Editing a minibinder against a Pannonibacter acetyltransferase

The target is a GNAT family N-acetyltransferase from Pannonibacter.

Target sequence: MSGSRPSALPRLVPPRSAQLAFRMILPADAAFLLTLMTDPAYCRYIGDRGLKTVEDARRYIREHIATHHTRHGFGLWMASTHAGRPVGIAGLLQREQLDAPDIGYALLAEARGRGLGREAASAMVAHGFDALGAPHLHAVTHPDNLASNRLLAGLGFRLVEASFRMTPEAAPSLLHQLKRPAPHGNRP

Starting binder sequence: MRSFGDDFDELRRIGRALLNGEIDAEEFAAGFAEIIANEDLTDDEFLALLQFAHAVQRARRRRRRR

A model of the two together, with the target as the first chain:
């Protein structure tokens, strides 16, 4: 045995934040997910999943979202206000091409511009460092998604690859990285 | 169609197979995906299956630690 120990698979415990509650995305959320994933901004900046019907979305929840959670102990969560109104999704994803989880978030159009995206992303960063013990985190963005690029910079992410391809066929994206902060930092 | 009890029994069967080394993680994930494709599952039943599948994977990770 070497001296290294593999990490335990995390428990399925969603993060929390001041204005947002997170929970597992369920098949009953399919209509909401369809609305979110067919929104033009979603399709332009994140990608067109090809969902056309509520049943397509329900299948996506079962086959992609749930299986990611069971495999990794983390994944995409439903984001709602504490009153129970759904506003989007957020989470951490393990990609084969990356050595650490990447954060993702998407809000309904009417929920944007109210600081909720930054709050969701910040909650996923904290979850990745505190609950998952990740030494760093990634994010992958469309180069033209200036709002997300600014949001990530405000959280301390740095651009590490300007022409990252998730697959050889994919259009280039920006790859960002945030290293776990040191417990004590010298500040000017 | 398939009842929740049948779905849970099948998940337990493939979970035991995974823990015994009879199938690998990809085979388990495929079996799990087929189980939760049952459109008759309620949200509570879906969540129960998901949580159990995850618990199996957690147990597998512990068995591979030596």
């Amino acid at each position: 045995m070497s001296g290294s120990r593999p990490s335990a698979l995390p428990r399925l415990v969603p993060p929390r934040s001041a204005q947002l509650a997170f929970r597992m995305i369920l098949p009953a959320d399919a209509a909401f997910l369809l609305t979110l994933m067919t929104d033009p901004a979603y399709c332009r900046y994140i990608g067109d999943r090809g969902l056309k019907t509520v049943e397509d979305a329900r299948r996506y929840i079962r086959e992609h979202i749930a299986t990611h959670h069971t495999r990794h102990g983390f994944g995409l969560w439903m984001a709602s206000t504490h009153a129970g109104r759904p506003v989007g999704i957020a989470g951490l994803l393990q990609r084969e091409q990356l050595d650490a989880p990447d954060i993702g978030y998407a809000l309904l159009a009417e929920a944007r511009g109210r600081g909720l995206g930054r709050e969701a992303a910040s909650a996923m960063v904290a979850h990745g460092f505190d609950a998952l013990g990740a030494p760093h985190l990634h994010a992958v963005t469309h180069p033209d998604n200036l709002a997300s690029n600014r949001l990530l910079a405000g959280l301390g992410f740095r651009l590490v690859e300007a022409s990252f391809r998730m697959t050889p066929e994919a259009a280039p994206s920006l790859l960002h990285q945030l290293k776990r902060p040191a417990p004590h930092g010298n500040r000017p | 169609m398939r009842s929740f009890g049948d779905d849970f029994d099948e998940l337990r069967r493939i979970g035991r197979a995974l823990l015994n080394g009879e199938i690998d993680a990809e085979e388990f994930a495929a079996g799990f995906a087929e189980i939760i494709a049952n459109e008759d599952l309620t949200d509570d039943e879906f969540l129960a299956l998901l949580q159990f599948a995850h618990a199996v994977q957690r147990a597998r990770r512990r068995r591979r630690r030596r």

Every structure and every effect on binding described here is a computational prediction, not a measurement.

1. If you tried E26→L in the binder's second helix, what outcome for binding would you anticipate? The prediction is a decline. E26 only grazes the target's R71, and leucine does no more. The edit removes a negative charge beside a positive one without adding any packing, which may explain the loss. The starting design remains the running best.

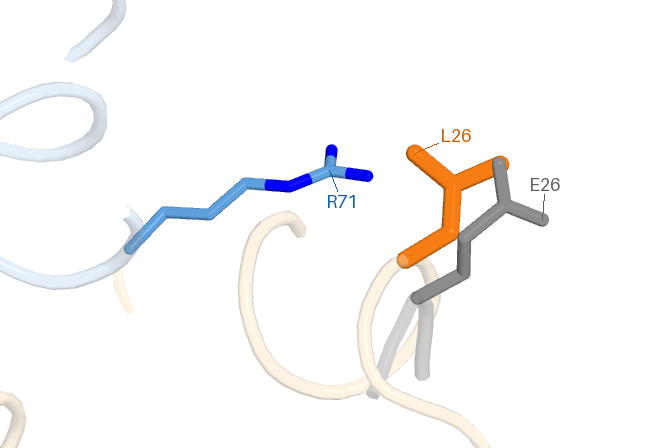
The binder's E26→L beside the target's R71, with the old side chain in gray, the new one in orange and the target in blue. In every panel, a dashed line is a polar contact in that particular model; the text goes by what most predictions agree on, which may be fewer bonds.

2. If A33→M in helix 2 and L50→F and R61→H in helix 3 went into the binder, would the complex be more or less stable? Much less stable, by prediction. In the running best, A33 brushes the target's T67, L50 rests against its M24, A66 and T70, and R61 lies on its L9. The mutant cannot be placed reliably on the target, so no single edit can be blamed, and all are dropped.

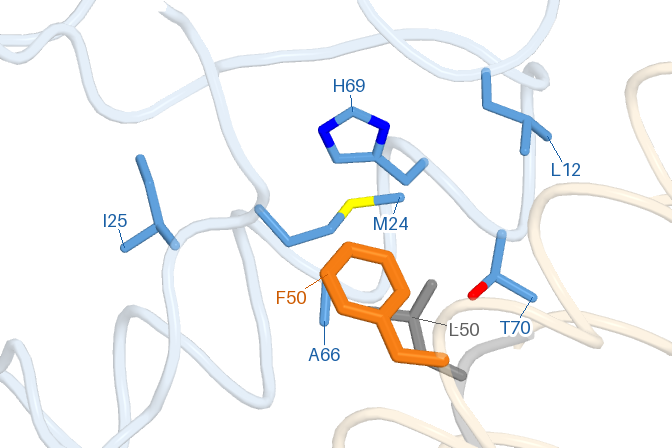
L50→F among the target's L12, M24, A66, H69 and T70.

3. Which direction does the predicted affinity move with A37→W in helix 2, plus L47→Y and A53→S in helix 3? Sharply downward. W37 reaches the target's E63, where alanine only grazed R62. Y47 keeps the leucine's contacts with the target's M24 and L26, and S53 settles against T70. But the binder shifts, and its H54 loses the target's L9 and P10. The added bulk may force that move, though the edits cannot be separated. None is kept.

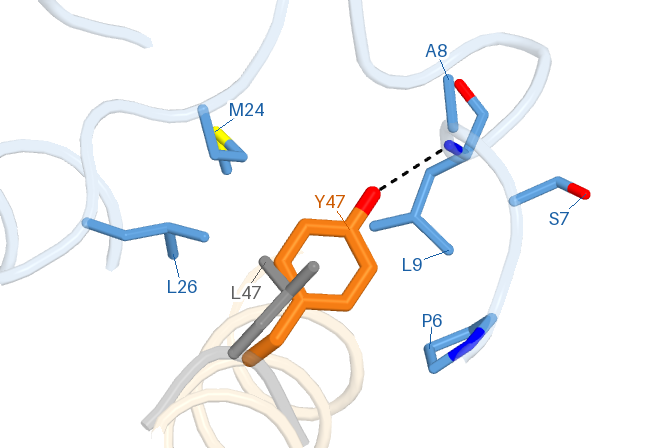
L47→Y with the target's L9, M24 and L26.

4. If F46→Q and R58→F in helix 3 and R66→K at the binder's tail were adopted, would they be worth keeping? No, predicted binding declines. F46 lies across the target's L26, P27, R62 and A66, whereas polar glutamine hardly reaches R62. As the binder moves, F58 trades the arginine's contacts at the target's L9 and R11 for V13, G73, A131 and L132. Position 66 makes no lasting contact either way. Losing the ring at 46 is a plausible cause, but it is not tested alone.

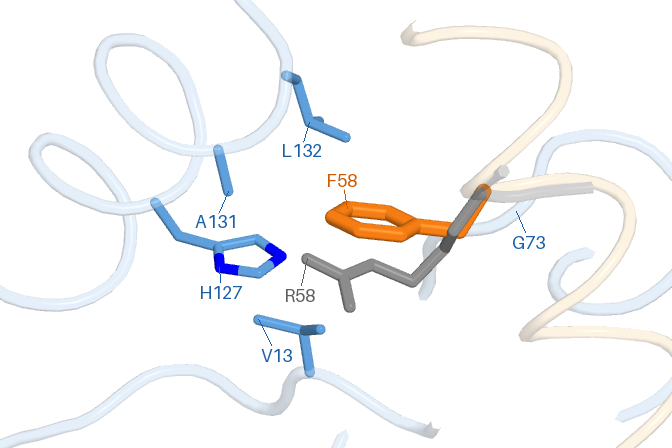
R58→F near the target's V13, G73, A131 and L132, with the old binder laid onto the new pose.

5. Do H54→S in helix 3 and R66→Y at the tail reduce binding to the target? No, predicted binding holds about level. H54 touches the target's L9, L12 and T70 and hydrogen-bonds to the backbone of P10, while the small serine keeps only L12. The binder's R58 also lets go of L9, and Y66 finds no stable partner. Those lost contacts seem dispensable here, or are offset by R58 leaving the target's like-charged R11. The running best is unchanged.

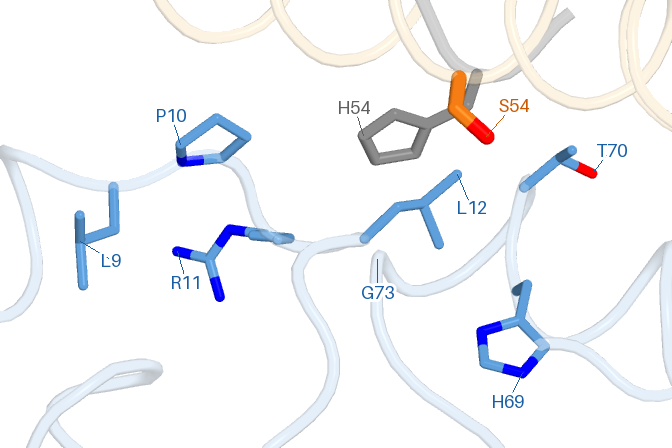
H54→S with the target's L9, P10, L12 and T70.

6. If you tried L50→F alone, what would you expect for binding? A steep predicted decline. From the middle of helix 3, leucine fits against the target's M24, A66 and T70. Phenylalanine keeps M24 and A66 and reaches L12 and H69, but loses T70. Both side chains are hydrophobic, so shape is the likely problem: the rigid ring may fit this spot less well than a branched chain. Leucine stays.

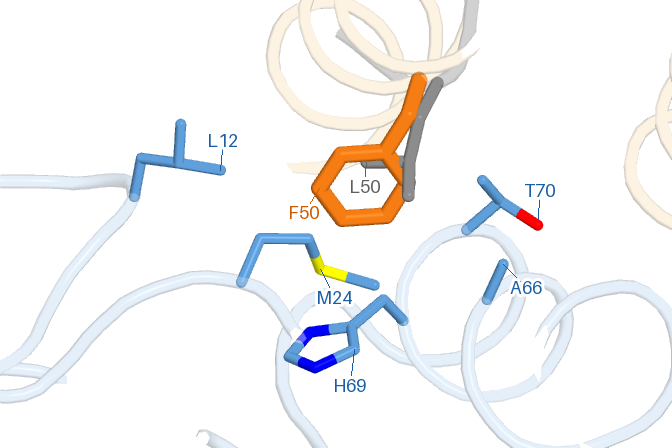
L50→F with the target's L12, M24, A66, H69 and T70.

7. If D43→V, H54→E and Q57→H went into helix 3, would the complex be more or less stable? It is predicted to be far less stable. V43 keeps the target's L26 but cannot make the aspartate's hydrogen bond to the A28 backbone. E54 only skims its surroundings, while H57 gains packing on the target's T70 and R71. The binder shifts, and its F46 leaves R62 and A66. Since serine was tolerated at 54, a charge near the hydrophobic L12 may be the trouble, though the other edits could be too. All are discarded.

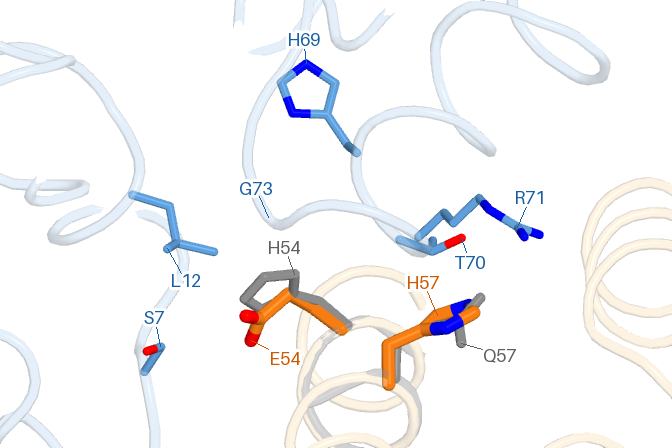
H54→E and Q57→H near the target's L12, H69, T70 and R71, with the old binder laid onto the new pose.

8. Which way does the predicted affinity move with A37→L in helix 2? Nowhere much. Alanine just brushes the target's R62, and leucine finds no lasting contact at all. The binder shifts, gaining a salt bridge from its E26 to the target's R71 but losing the hydrogen bond from its D43 to A28. The gains and losses may simply cancel, and the edit is not carried forward.

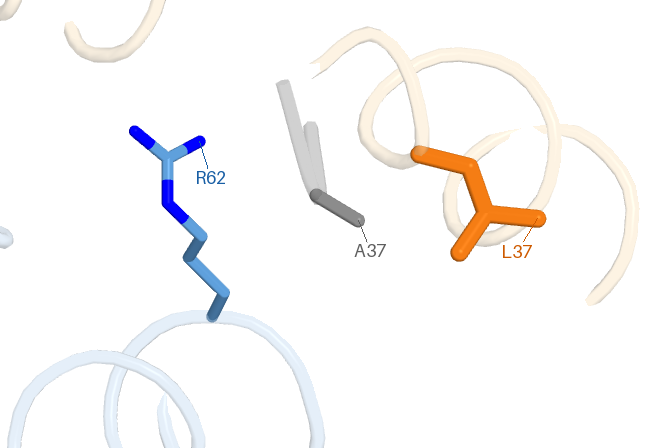
A37→L beside the target's R62.

9. If A33→I in helix 2 were adopted, would it be worth keeping? Yes, predicted binding improves. Alanine scarcely reaches the target's T67, while isoleucine packs against both T67 and E63. The branched side chain probably fills spare room against this target helix. The gain comes even though the binder's D43 loses A28 and its F46 loses R62. This mutant becomes the running best.

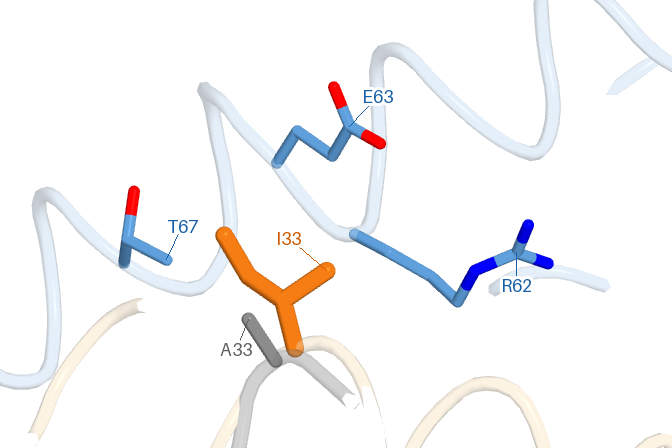
A33→I with the target's R62, E63 and T67.

10. Do L47→F and Q51→L in helix 3 reduce binding? Yes, the predicted reduction is large. L47 sits on the target's M24 and L26, and Q51 lightly touches its L12. The mutant has no trustworthy bound structure, so its contacts cannot be read. Both mutants with a ring at 47 fare badly, hinting that leucine suits the space better, but each carries other edits. This pair is set aside.

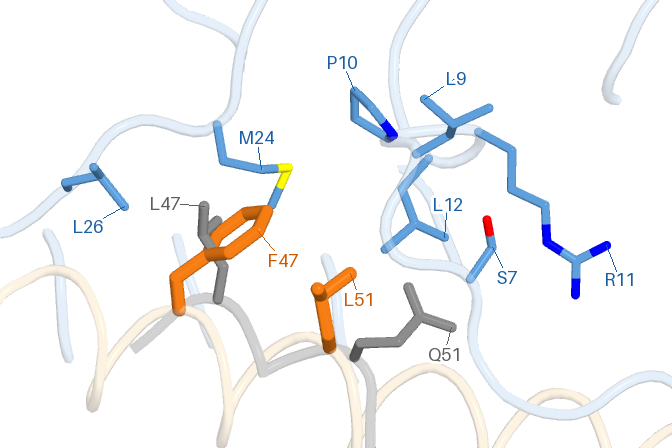
L47→F and Q51→L near the target's L12, M24 and L26.

11. If you tried A37→D in helix 2 with D43→E and L50→F in helix 3, what would you anticipate? A severe predicted decline. Beforehand, A37 grazes the target's R62, D43 touches L26, and L50 contacts M24, A66 and T70. Afterward, no dependable binding position emerges. L50→F was damaging alone and may be enough to explain this, so little is learned about the acidic edits. The running best stands.

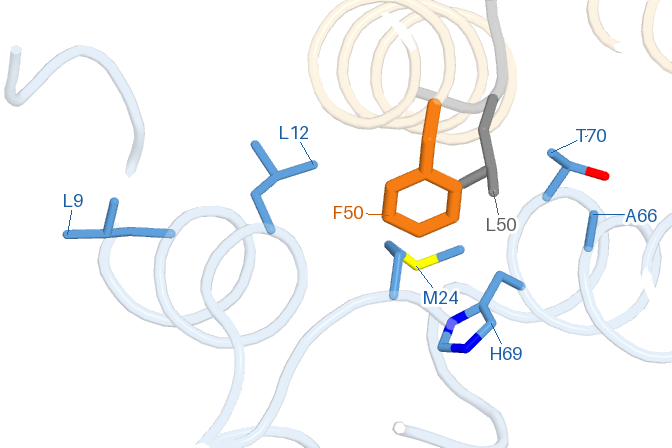
L50→F among the target's L9, L12, M24, A66, H69 and T70.

12. If A59→E and R61→K went into the far end of helix 3, would the complex be more or less stable? More stable, as modelled. Neither position holds a lasting contact in the running best. K61 now lays its chain against the target's L9, while E59 stays clear of the target. The lysine contact may help, as may a glutamate near the binder's arginine-rich tail, but neither edit is isolated. Both join the running best.

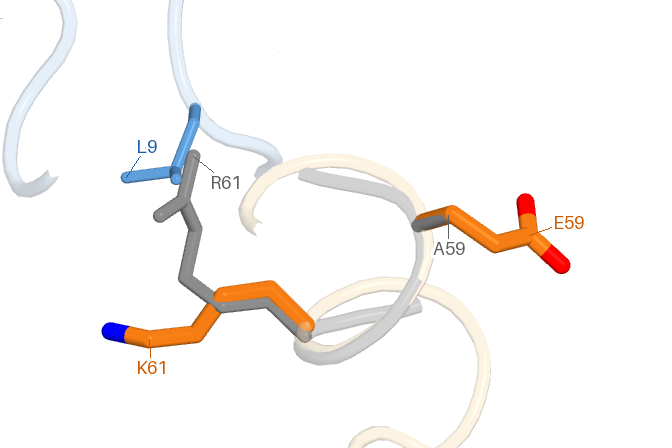
R61→K and A59→E with the target's L9, the old binder laid onto the new pose.

13. Which direction does the predicted affinity take with A53→L in helix 3? Steeply downward. In the running best, A53 sits directly against the target's T70, and with leucine there the binder has no convincing placement. The likely reason is that the helices approach too closely here for a large side chain. Alanine is retained.

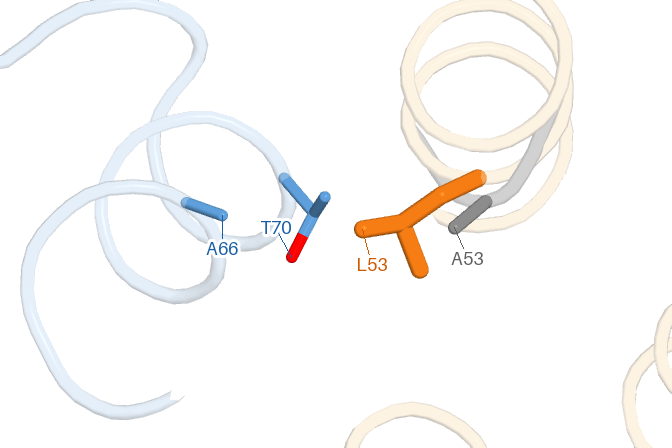
A53→L near the target's A66 and T70, with the mutant laid onto the earlier design's pose.

14. Would F46→M and K61→I, both in helix 3, be worth keeping? No, predicted binding falls a long way. F46 covers the target's L26 and P27, whereas methionine holds only P27. I61 gives up the target's L9 and merely brushes H72 and G73. The binder shifts, parting its F32 from T67 and its I33 from E63. As with glutamine earlier, removing the ring at 46 accompanies a loss, though the edit at 61 may share the blame.

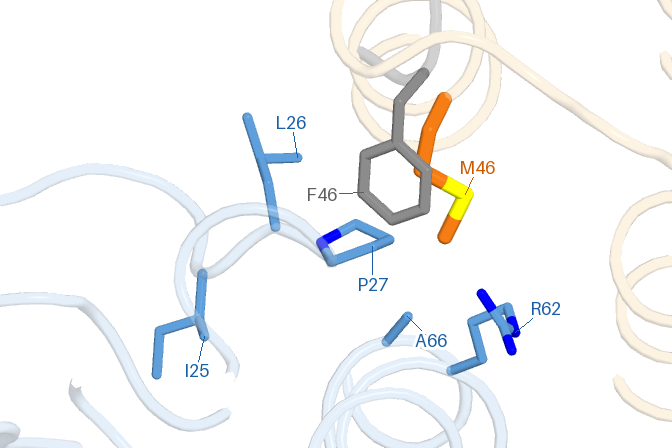
F46→M with the target's L26, P27, R62 and A66.

15. Do A29→V and F32→W in helix 2, with F46→W in helix 3, reduce binding? No, they are predicted to increase it. V29 packs against the target's T70 and R71, where alanine hardly reached R71. W32 keeps the phenylalanine's hold on T67 and T70 and adds a hydrogen bond to T67, which its ring nitrogen makes possible. W46 spans L26, P27, R62 and A66. The binder shifts and its I33 loses contact, but broader coverage seems to compensate. The edits share the credit and enter the running best together.

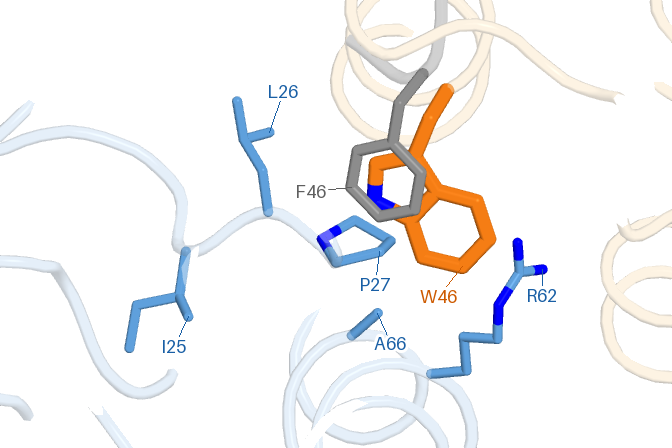
F46→W with the target's L26, P27, R62 and A66.

16. If you tried A25→S in helix 2, what outcome would you anticipate? A large predicted decline. Alanine has no lasting contact, and serine only grazes the target's R71. Elsewhere, the binder's V29 loses T70 and its R58 loses A131 and L132, while D43 gains P27. The contacts do not explain why so small an edit costs so much. The mutant is dropped.

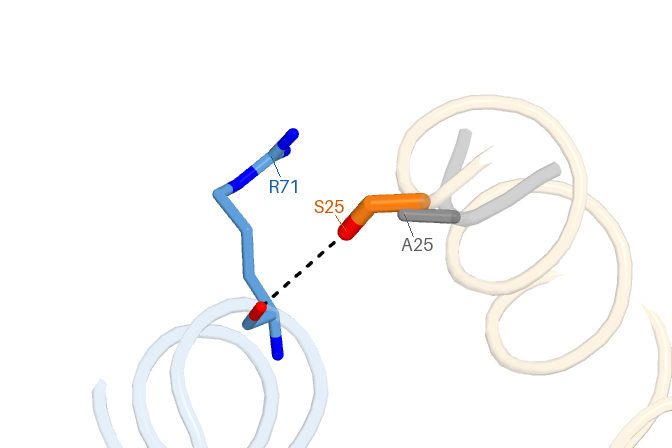
A25→S beside the target's R71.

17. If S3→T near the binder's N-terminus and W32→L in helix 2 went in, would the complex be more or less stable? Far less stable, according to the prediction. Position 3 stays off the target. L32 keeps the target's T70 but loses both the packing and the hydrogen bond at T67. The binder shifts, pulling its F28 off T70, its L50 off M24 and its F52 off L9. Losing the tryptophan is the likelier cause, and neither edit is kept.

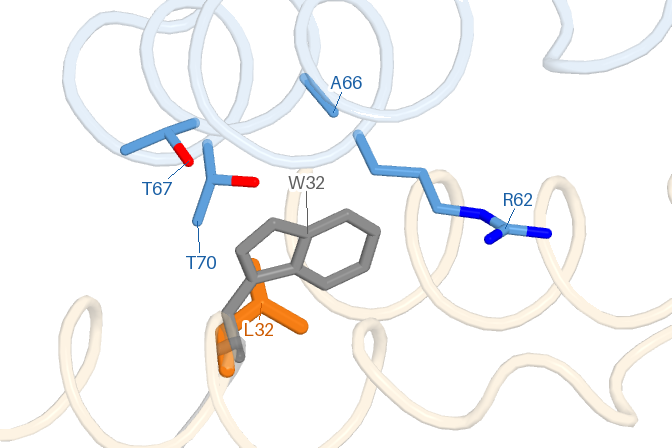
W32→L with the target's R62, A66, T67 and T70.

18. Which way does the predicted affinity move with A25→S and E26→D in helix 2, plus A53→S in helix 3? Upward. Positions 25 and 26 had no lasting contacts, but S25 now hydrogen-bonds to the backbone of the target's R71, and D26 forms a salt bridge with that arginine. S53 remains small enough to pack on T70 and adds a hydrogen bond to it. Both serines appeared in losing mutants, so the benefit seems to depend on context, perhaps with D26 helping to position S25. All the edits are kept.

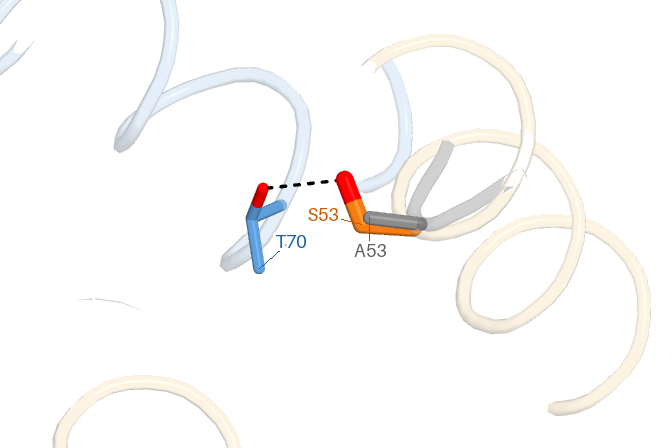
A53→S beside the target's T70.

Mutant 18 is the best design overall, predicted to bind far better than the start. It carries A25→S, E26→D, A29→V, F32→W, A33→I, F46→W, A53→S, A59→E and R61→K.

Final binder sequence: MRSFGDDFDELRRIGRALLNGEIDSDEFVAGWIEIIANEDLTDDEWLALLQFSHAVQRERKRRRRR

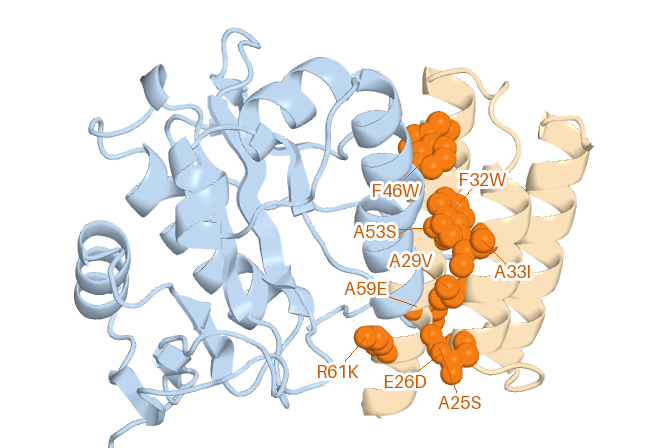
The final complex, with the target in pale blue, the binder in pale orange and the side chains that differ from the start as orange spheres.

The predictions favor a binder that grips the target helix running from R62 to H72 and covers the hydrophobic loop residues beside it. That means large aromatics at binder position 32, against the target's T67 and T70, and at 46, across L26, P27, R62 and A66. Leucines suit 47 and 50, over the target's M24. Branched side chains do well at 29 and 33, although I33 helped in an earlier pose and makes no steady contact in the final one.

Around this core, the predictions favor short polar partners: serine at 25 together with aspartate at 26 for the target's R71, and a small residue at 53 for T70. In the final model, the binder's E39 pairs with the target's R62, while its H54, Q57, R58, K61 and R65 add hydrogen bonds along helix 3.

The predictions argue against phenylalanine at 50, leucine at 53 or 26, and serine at 25 on its own. Less certainly, since these edits came with others, they also disfavor a ring at 47 and the loss of the aromatic at 32 or 46.